# Design review: a minibinder for the nascent polypeptide-associated complex protein

Target sequence: MMPGGMNPKKMKQMMNKLGMSMEPIEGVTRVTIEARDGTYIFEEAEVVGMTMQGVTTYQLTGTPRLQPVKILDSAPVEVEISEDDVQLVAMQANVSEEAARAALKETNGDIAEAIMKIGMQ

Starting binder, 91 residues: STEAERAARRQRNFRTVIRLARLAIERFTKVLDEEGDGEFAPLLLKVTNWLLNLVKNARAIAIKTGEEETVKKLEALIEGLEAVVEKIKSS

Modelled complex:
């Protein structure tokens, strides 16, 4: 008669007769999908599962925001050369802090490579 | 994962969607033919629309990946599910 007014027991019996069960996931607060191009984050989403013939599928309804993976991978910030790193390179390579800073800049902040580069001189 | 692994997973997903859609068309049509019960029409419509969304999404993926035979199968299933919707509305 009315949509959504069906007796819950009768609905379950008919679903079972069809070899199906519908499984809403209640209380969803966040859905996260980690993909190659980044992470899709759904702050408000509806997730409903359906099992049929032992196979479960899910439908997700919502609007995601994309957090790109490459924010963290694309150009590690070699420009942030700390004074602690400069002092470490200077001590290990036995050079001035100016030389250590230059080597760190040339090696994008890689302490071990900076030390080796200085040693080639 | 490799492109071959992704393609195999895609093919498995297509086969699953096709199997579920075919099963639903068969069983929902049988229920409607044998019972003609308007009491379950809202349930059958809800599940059929769920499956329409599933098959349409699979079709979009198959188009994007150039899987022409899969597209044809999914389009036939969309027509079958739409026929189930029309049968529900007329019962």
């Amino acid at each position: 008669m009315m949509p959504g007014g069906m007796n819950p027991k009768k609905m379950k019996q008919m679903m079972n007769k069809l070899g199906m069960s519908m499984e809403p996931i209640e209380g969803v607060t966040r859905v996260t999908i980690e993909a190659r191009d980044g992470t899709y984050i759904f702050e408000e989403a509806e997730v409903v599962g359906m099992t049929m013939q032992g196979v479960t599928t899910y439908q997700l309804t919502g609007t995601p925001r994309l957090q790109p993976v490459k924010i963290l991978d694309s150009a590690p910030v070699e420009v942030e050369i700390s004074e602690d790193d400069v002092q470490l390179v200077a001590m290990q390579a036995n050079v001035s802090e100016e030389a250590a800073r230059a080597a760190l800049k040339e090696t994008n902040g890689d302490i071990a490579e900076a030390i080796m580069k200085i040693g080639m001189q | 994962s490799t492109e071959a692994e992704r393609a195999a997973r895609r093919q498995r997903n297509f086969r699953t969607v096709i199997r579920l859609a075919r099963l639903a068309i068969e069983r929902f049509t049988k229920v409607l033919d044998e019972e003609g019960d308007g009491e379950f029409a809202p349930l059958l419509l809800k599940v059929t629309n769920w499956l329409l969304n599933l098959v349409k999404n699979a079709r979009a993926i198959a188009i994007k990946t150039g899987e022409e035979e899969t597209v044809k199968k999914l389009e036939a299933l969309i027509e079958g599910l739409e026929a189930v919707v029309e049968k529900i509305k007329s019962s």

The site on the nascent polypeptide-associated complex protein is rich in methionine. A helical stretch presents M11, M14, M15 and L18 beside the charged K10 and K17. Loop residue M20 leads toward a strand surface that includes M22, M50, M52 and V55. The binder meets this site with its first two helices and the loop between them.

All structures and binding changes described here come from a computational model, and none is measured. Each candidate mutates the parent sequence, meaning the best design up to that point.

## 1. L23V

Binder L23, in helix 1, rests against target M52 and Q53. The verdict on L23V is better predicted binding, and it becomes the parent sequence. Valine keeps both partners, while binder L20 now reaches target Q53. The shorter side chain may let the helix settle closer.

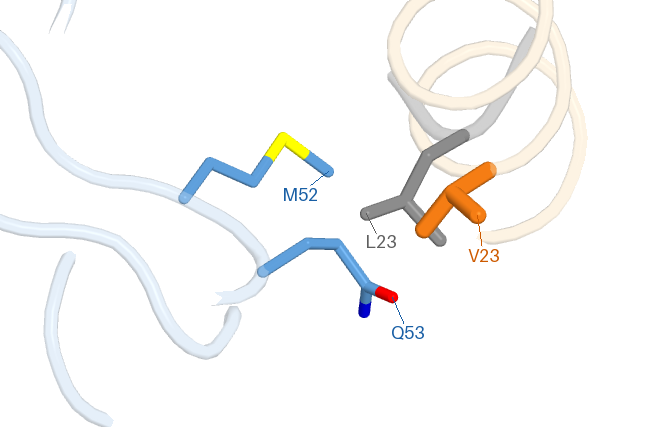
L23V beside target M52 and Q53, with the old side chain gray, the new one orange and target residues blue. Only one of the repeated predictions is pictured each time, with dashes for its possible hydrogen bonds; the text follows the consensus of the predictions, so the two can differ.

## 2. F28A

Binder F28, also in helix 1, lies against target L18 and M20. In the computational screen, F28A is predicted to leave binding about the same, so it is not kept. Alanine only grazes target L18, but contacts appear elsewhere, including a hydrogen bond from binder R19 to target Q53. These may offset the lost packing.

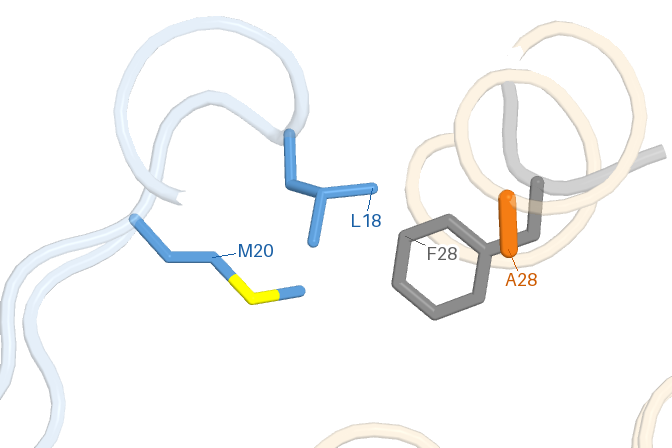
F28A with target L18 and M20.

## 3. F28W

This mutation enlarges the binder ring that meets target L18 and M20. Bearing F28W, the binder has much the same predicted affinity, and the parent sequence stands. Tryptophan also reaches target M52, but binder L43 loses target M11, suggesting an even trade.

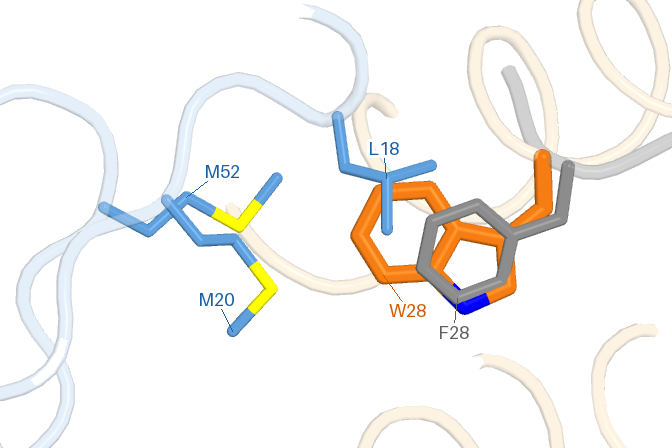
F28W with target L18, M20 and M52.

## 4. F28L

Leucine replaces the same phenylalanine against target L18 and M20. Compared with the parent sequence, F28L has a large predicted advantage and is carried forward. Leucine retains only target L18, yet binder V31 gains that residue too, binder L20 gains target V55, and binder R19 bonds to target Q53.

A medium aliphatic side chain probably seats the helix better than a ring while preserving packing that alanine gives up. The R19 bond alone is an unlikely explanation, since F28A also forms it.

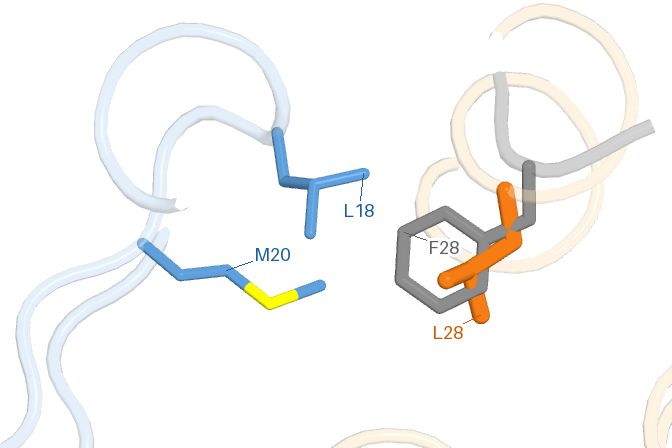
F28L with target L18 and M20.

## 5. R27Q

Binder R27, in helix 1, lies along target L18 and hydrogen-bonds to its backbone. The upshot for R27Q is similar predicted binding, so arginine stays. Glutamine loses the bond and only brushes target K17 and L18, which suggests that the bond contributes little overall.

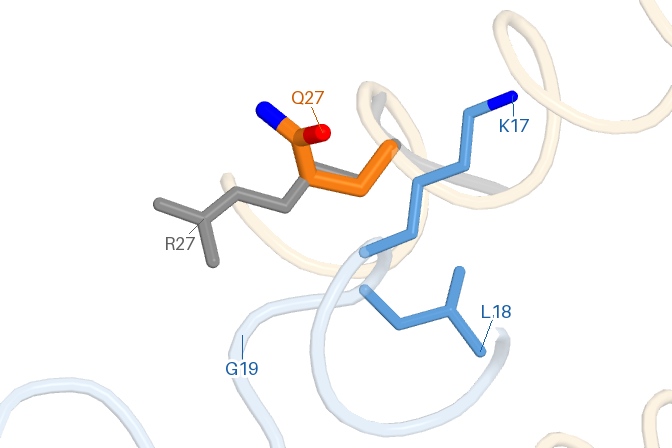
R27Q with target K17, L18 and G19.

## 6. A24S

Binder A24, in helix 1, touches target M52. The model predicts essentially unchanged binding for A24S, which is set aside. The more polar serine skims target M20 and M52, and binder R19 loses its bond to target Q53. New packing of binder L51 against target M52 may compensate.

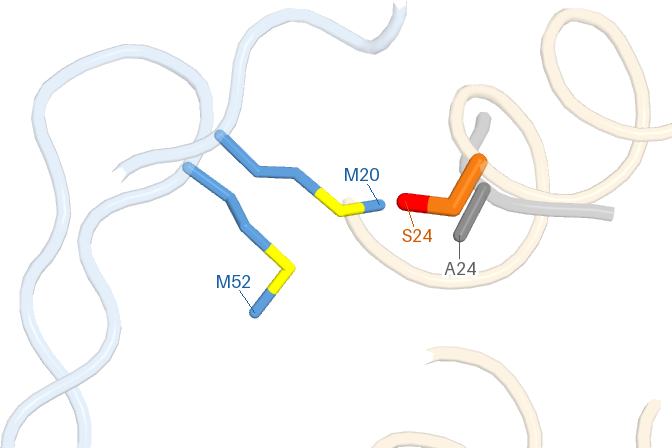
A24S with target M20 and M52.

## 7. P42I

Binder P42, early in helix 2, sits against target loop residue P3. With P42I, the binder is expected to bind about as strongly, and proline remains. Isoleucine finds no lasting partner, and the salt bridge from binder E34 to target K17 disappears along with some packing. Although binder L51 gains target M52, the contacts do not readily explain the tie.

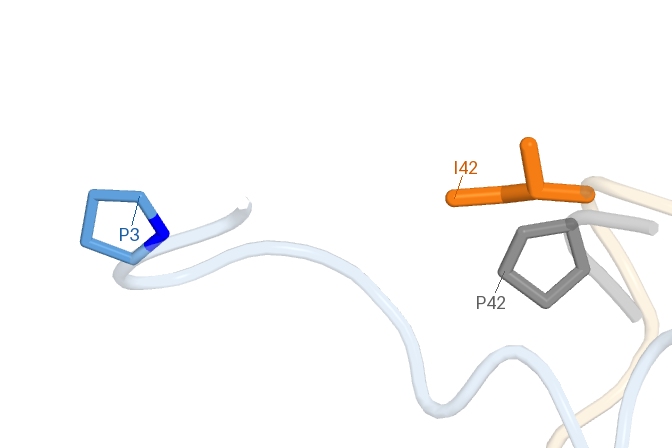
P42I with target P3.

## 8. T16M

Binder T16, in helix 1, contacts target strand residue V55. T16M versus the parent sequence is a predicted tie, so threonine stays. Methionine meets the same valine, and its extra length apparently finds nothing more to hold.

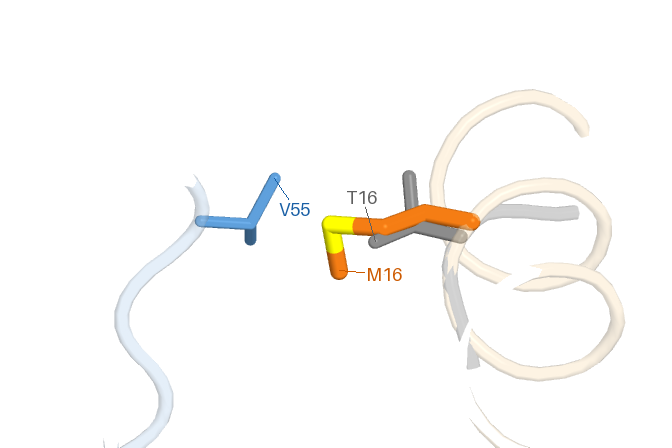
T16M with target V55.

## 9. T16I

Isoleucine keeps the branching of binder T16 beside target V55 but removes the hydroxyl. T16I comes out level in predicted binding and is not adopted. The valine contact persists. Taken with T16M, this suggests that added hydrophobicity buys little here.

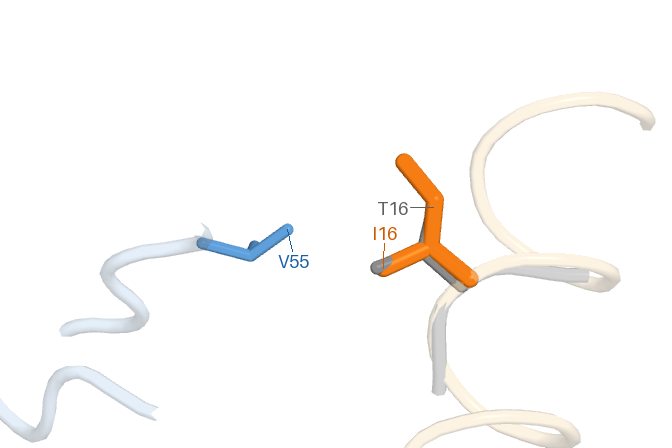
T16I with target V55.

## 10. K46L

Binder K46, in helix 2, hydrogen-bonds to the backbone of target M1. The screen predicts little change in binding for K46L, and lysine is retained. Leucine meets target M22 instead, and binder L43 gains target M6. Losses at target M14, K17 and L18 plausibly cancel those gains.

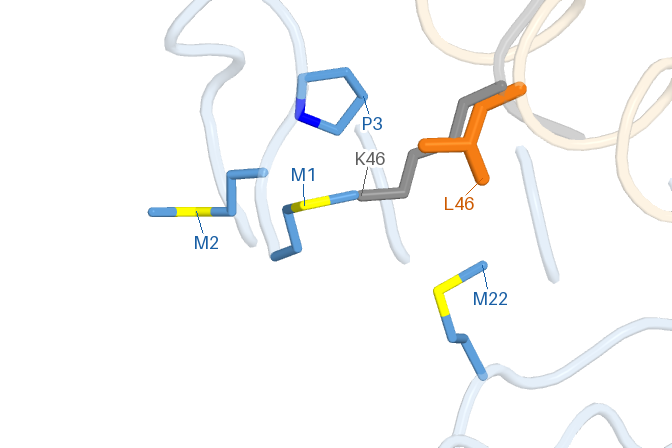
K46L with target M1, M2, P3 and M22.

## 11. L51F

Binder L51, in helix 2, makes only glancing contact with target M20. Carrying L51F, the binder is predicted to bind more strongly, and this becomes the parent sequence. The ring lies against target M20 and M52, and binder W50 gains a hydrogen bond to target T57.

Flexible methionine side chains pack well around aromatic rings. Filling this space probably outweighs the contacts lost from binder L20 to target Q53 and from binder A24 to target M52.

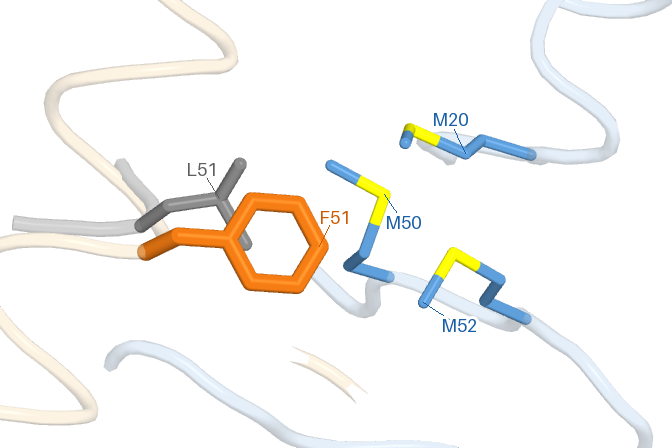
L51F with target M20, M50 and M52.

## 12. P42E

This candidate places a negative charge where binder P42 meets target P3. Between P42E and the parent sequence, neither has a predicted edge, so proline stays. Glutamate makes no persistent contact, and binder E35 loses target M14. As with isoleucine, the contact with target P3 appears dispensable.

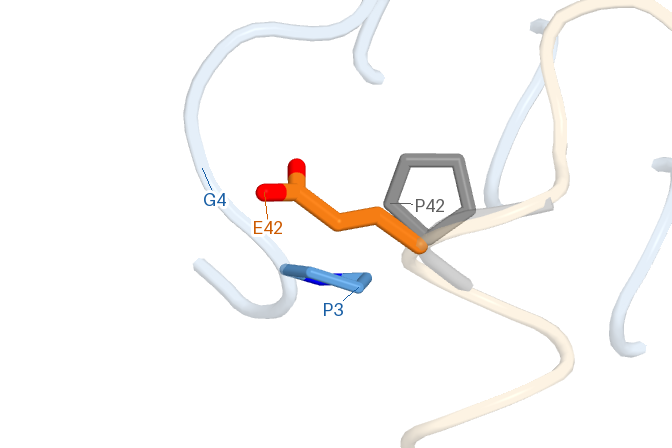
P42E with target P3 and G4.

## 13. W50F

Binder W50, in helix 2, spreads over target M22, V48, G49, M50, Y58 and Q59 and bonds to T57. The result for W50F is comparable predicted binding, and tryptophan is kept. Phenylalanine holds target M22, M50 and Q59, with a backbone hydrogen bond to Q59, while binder F51 gains target M50. A smaller ring may cover enough of this patch.

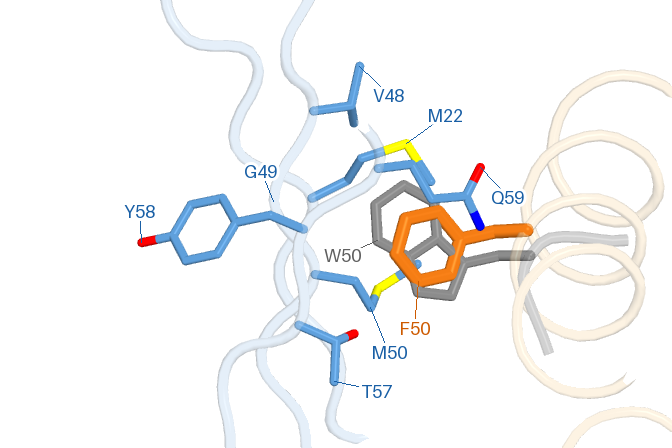
W50F with target M22, V48, G49, M50, T57, Y58 and Q59.

## 14. I61V

Binder I61, farther along helix 2, has no stable contact with the target. Computed binding is about unchanged by I61V, which is not carried forward. Valine also lacks a target partner, as expected for a position outside the interface.

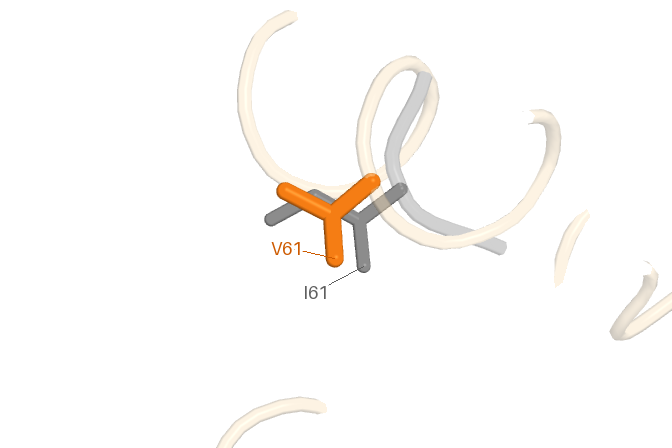
I61V, with no target residue near enough to be drawn.

## 15. L20Q

Binder L20, in helix 1, leans on target M52 and V55. With L20Q in place, modelled affinity is similar, and leucine stays. Glutamine still touches target M52 and hydrogen-bonds to the backbone of M52 and V55, while binder W50 loses its bond to target T57. That loss and the cost of stripping water from an amide may absorb the benefit.

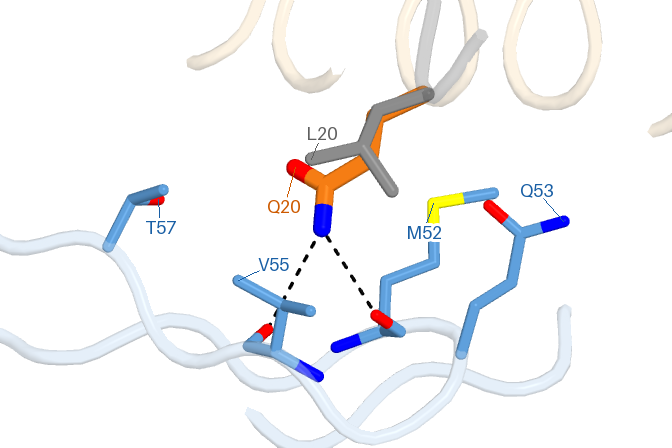
L20Q with target M52, Q53, V55 and T57.

## 16. R19M

Binder R19, in helix 1, hydrogen-bonds to target Q53. Set against the parent sequence, R19M draws level in predicted binding and is not taken up. Methionine and binder L20 both pack against target Q53, and binder F51 reaches target M50. Packing seems able to replace the polar contact.

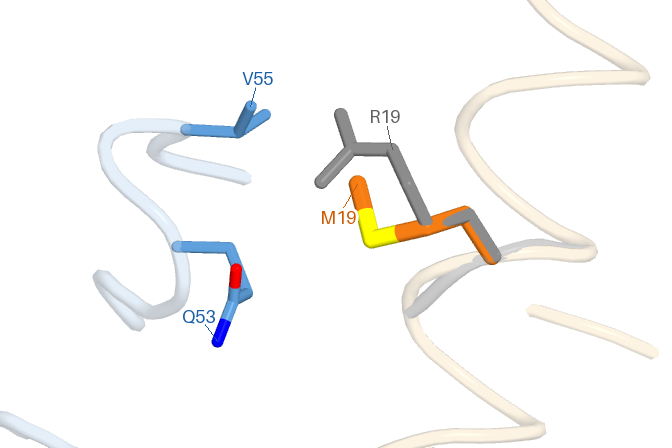
R19M with target Q53 and V55.

## 17. R19K

Lysine keeps the charge of binder R19 but has less reach toward target Q53. The assessment of R19K is about equal predicted binding, leaving arginine in place. Lysine scarcely reaches the glutamine and nothing is gained elsewhere, again suggesting that this hydrogen bond matters little.

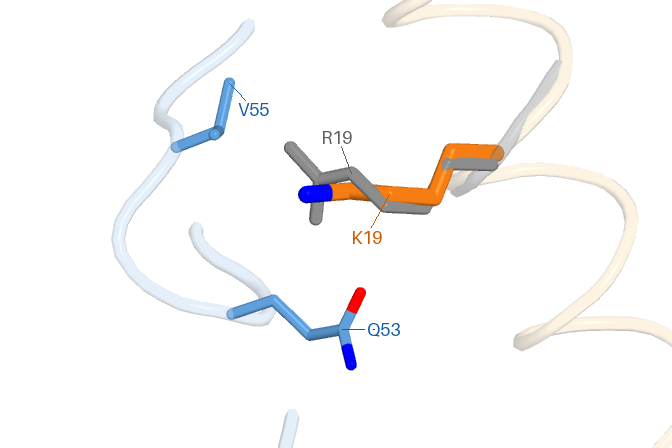
R19K with target Q53 and V55.

## 18. E39H

Binder E39, in the connecting loop, forms a salt bridge with target K10. The model predicts no real shift in binding for E39H, so glutamate remains. Histidine gives up the bridge and just brushes target M6, while binder E35 loses target M14. The bridge may be worth little because water competes for both charges.

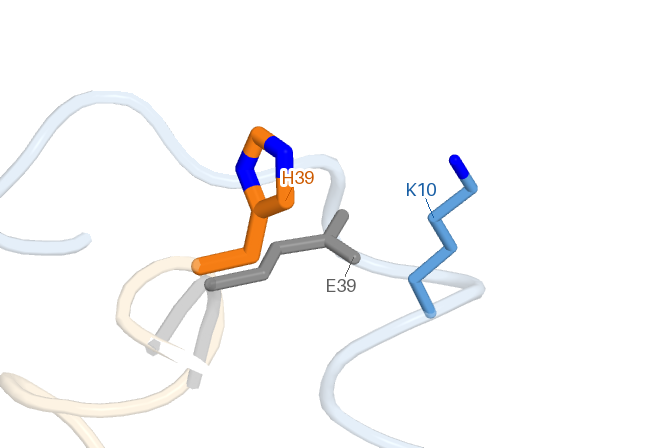
E39H with target K10.

## 19. F51Y

This mutation adds a hydroxyl to binder F51, whose ring meets target M20 and M52. Bearing F51Y, the binder has roughly the same expected affinity, and phenylalanine stays. Tyrosine keeps both partners and adds target M50, but binder E35 loses target M14 and binder W50 loses target M22. The shared ring is probably what counts.

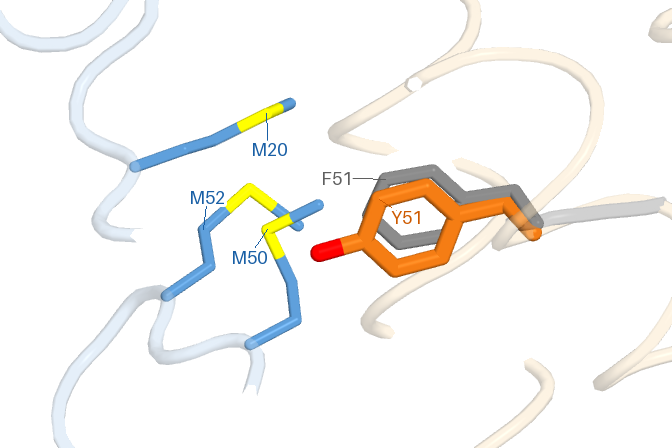
F51Y with target M20, M50 and M52.

## The resulting design

The best design carries L23V, F28L and L51F, and is predicted to bind far better than the starting binder, with a confidently modelled interface.

Final sequence: STEAERAARRQRNFRTVIRLARVAIERLTKVLDEEGDGEFAPLLLKVTNWFLNLVKNARAIAIKTGEEETVKKLEALIEGLEAVVEKIKSS

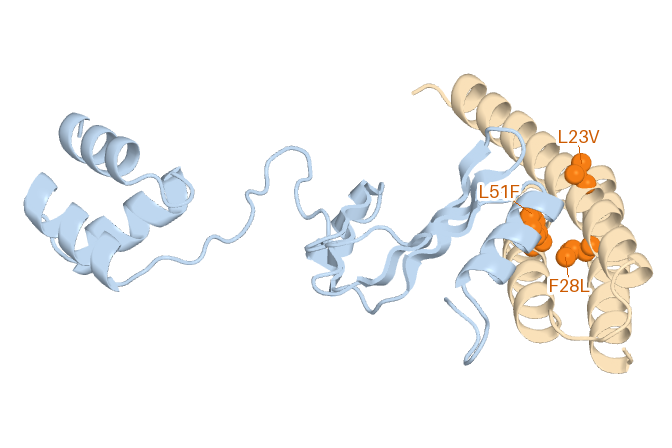
The final complex, with the target pale blue, the binder pale orange and the side chains from L23V, F28L and L51F as orange spheres.

## What this target wants from a binder

The predictions favor hydrophobic side chains sized to each part of the site. Binder position 28 does best with leucine against target L18, and position 23 prefers valine to leucine beside target M52 and Q53. Position 51 favors an aromatic ring against target M20 and M52, while either tryptophan or phenylalanine at binder position 50 covers the neighboring strands. Binder V31, F40, L43, L44 and V47 cover the target's helical stretch, though no candidate tests them directly.

The predictions give no reason to place a ring or alanine at binder position 28, or to add hydrophobic bulk at 16, 42 or 46. They also discourage relying on individual polar contacts, since those at binder positions 19, 27 and 39 can each be removed with little computed effect. They favor judging a side chain by how the whole interface fits around it.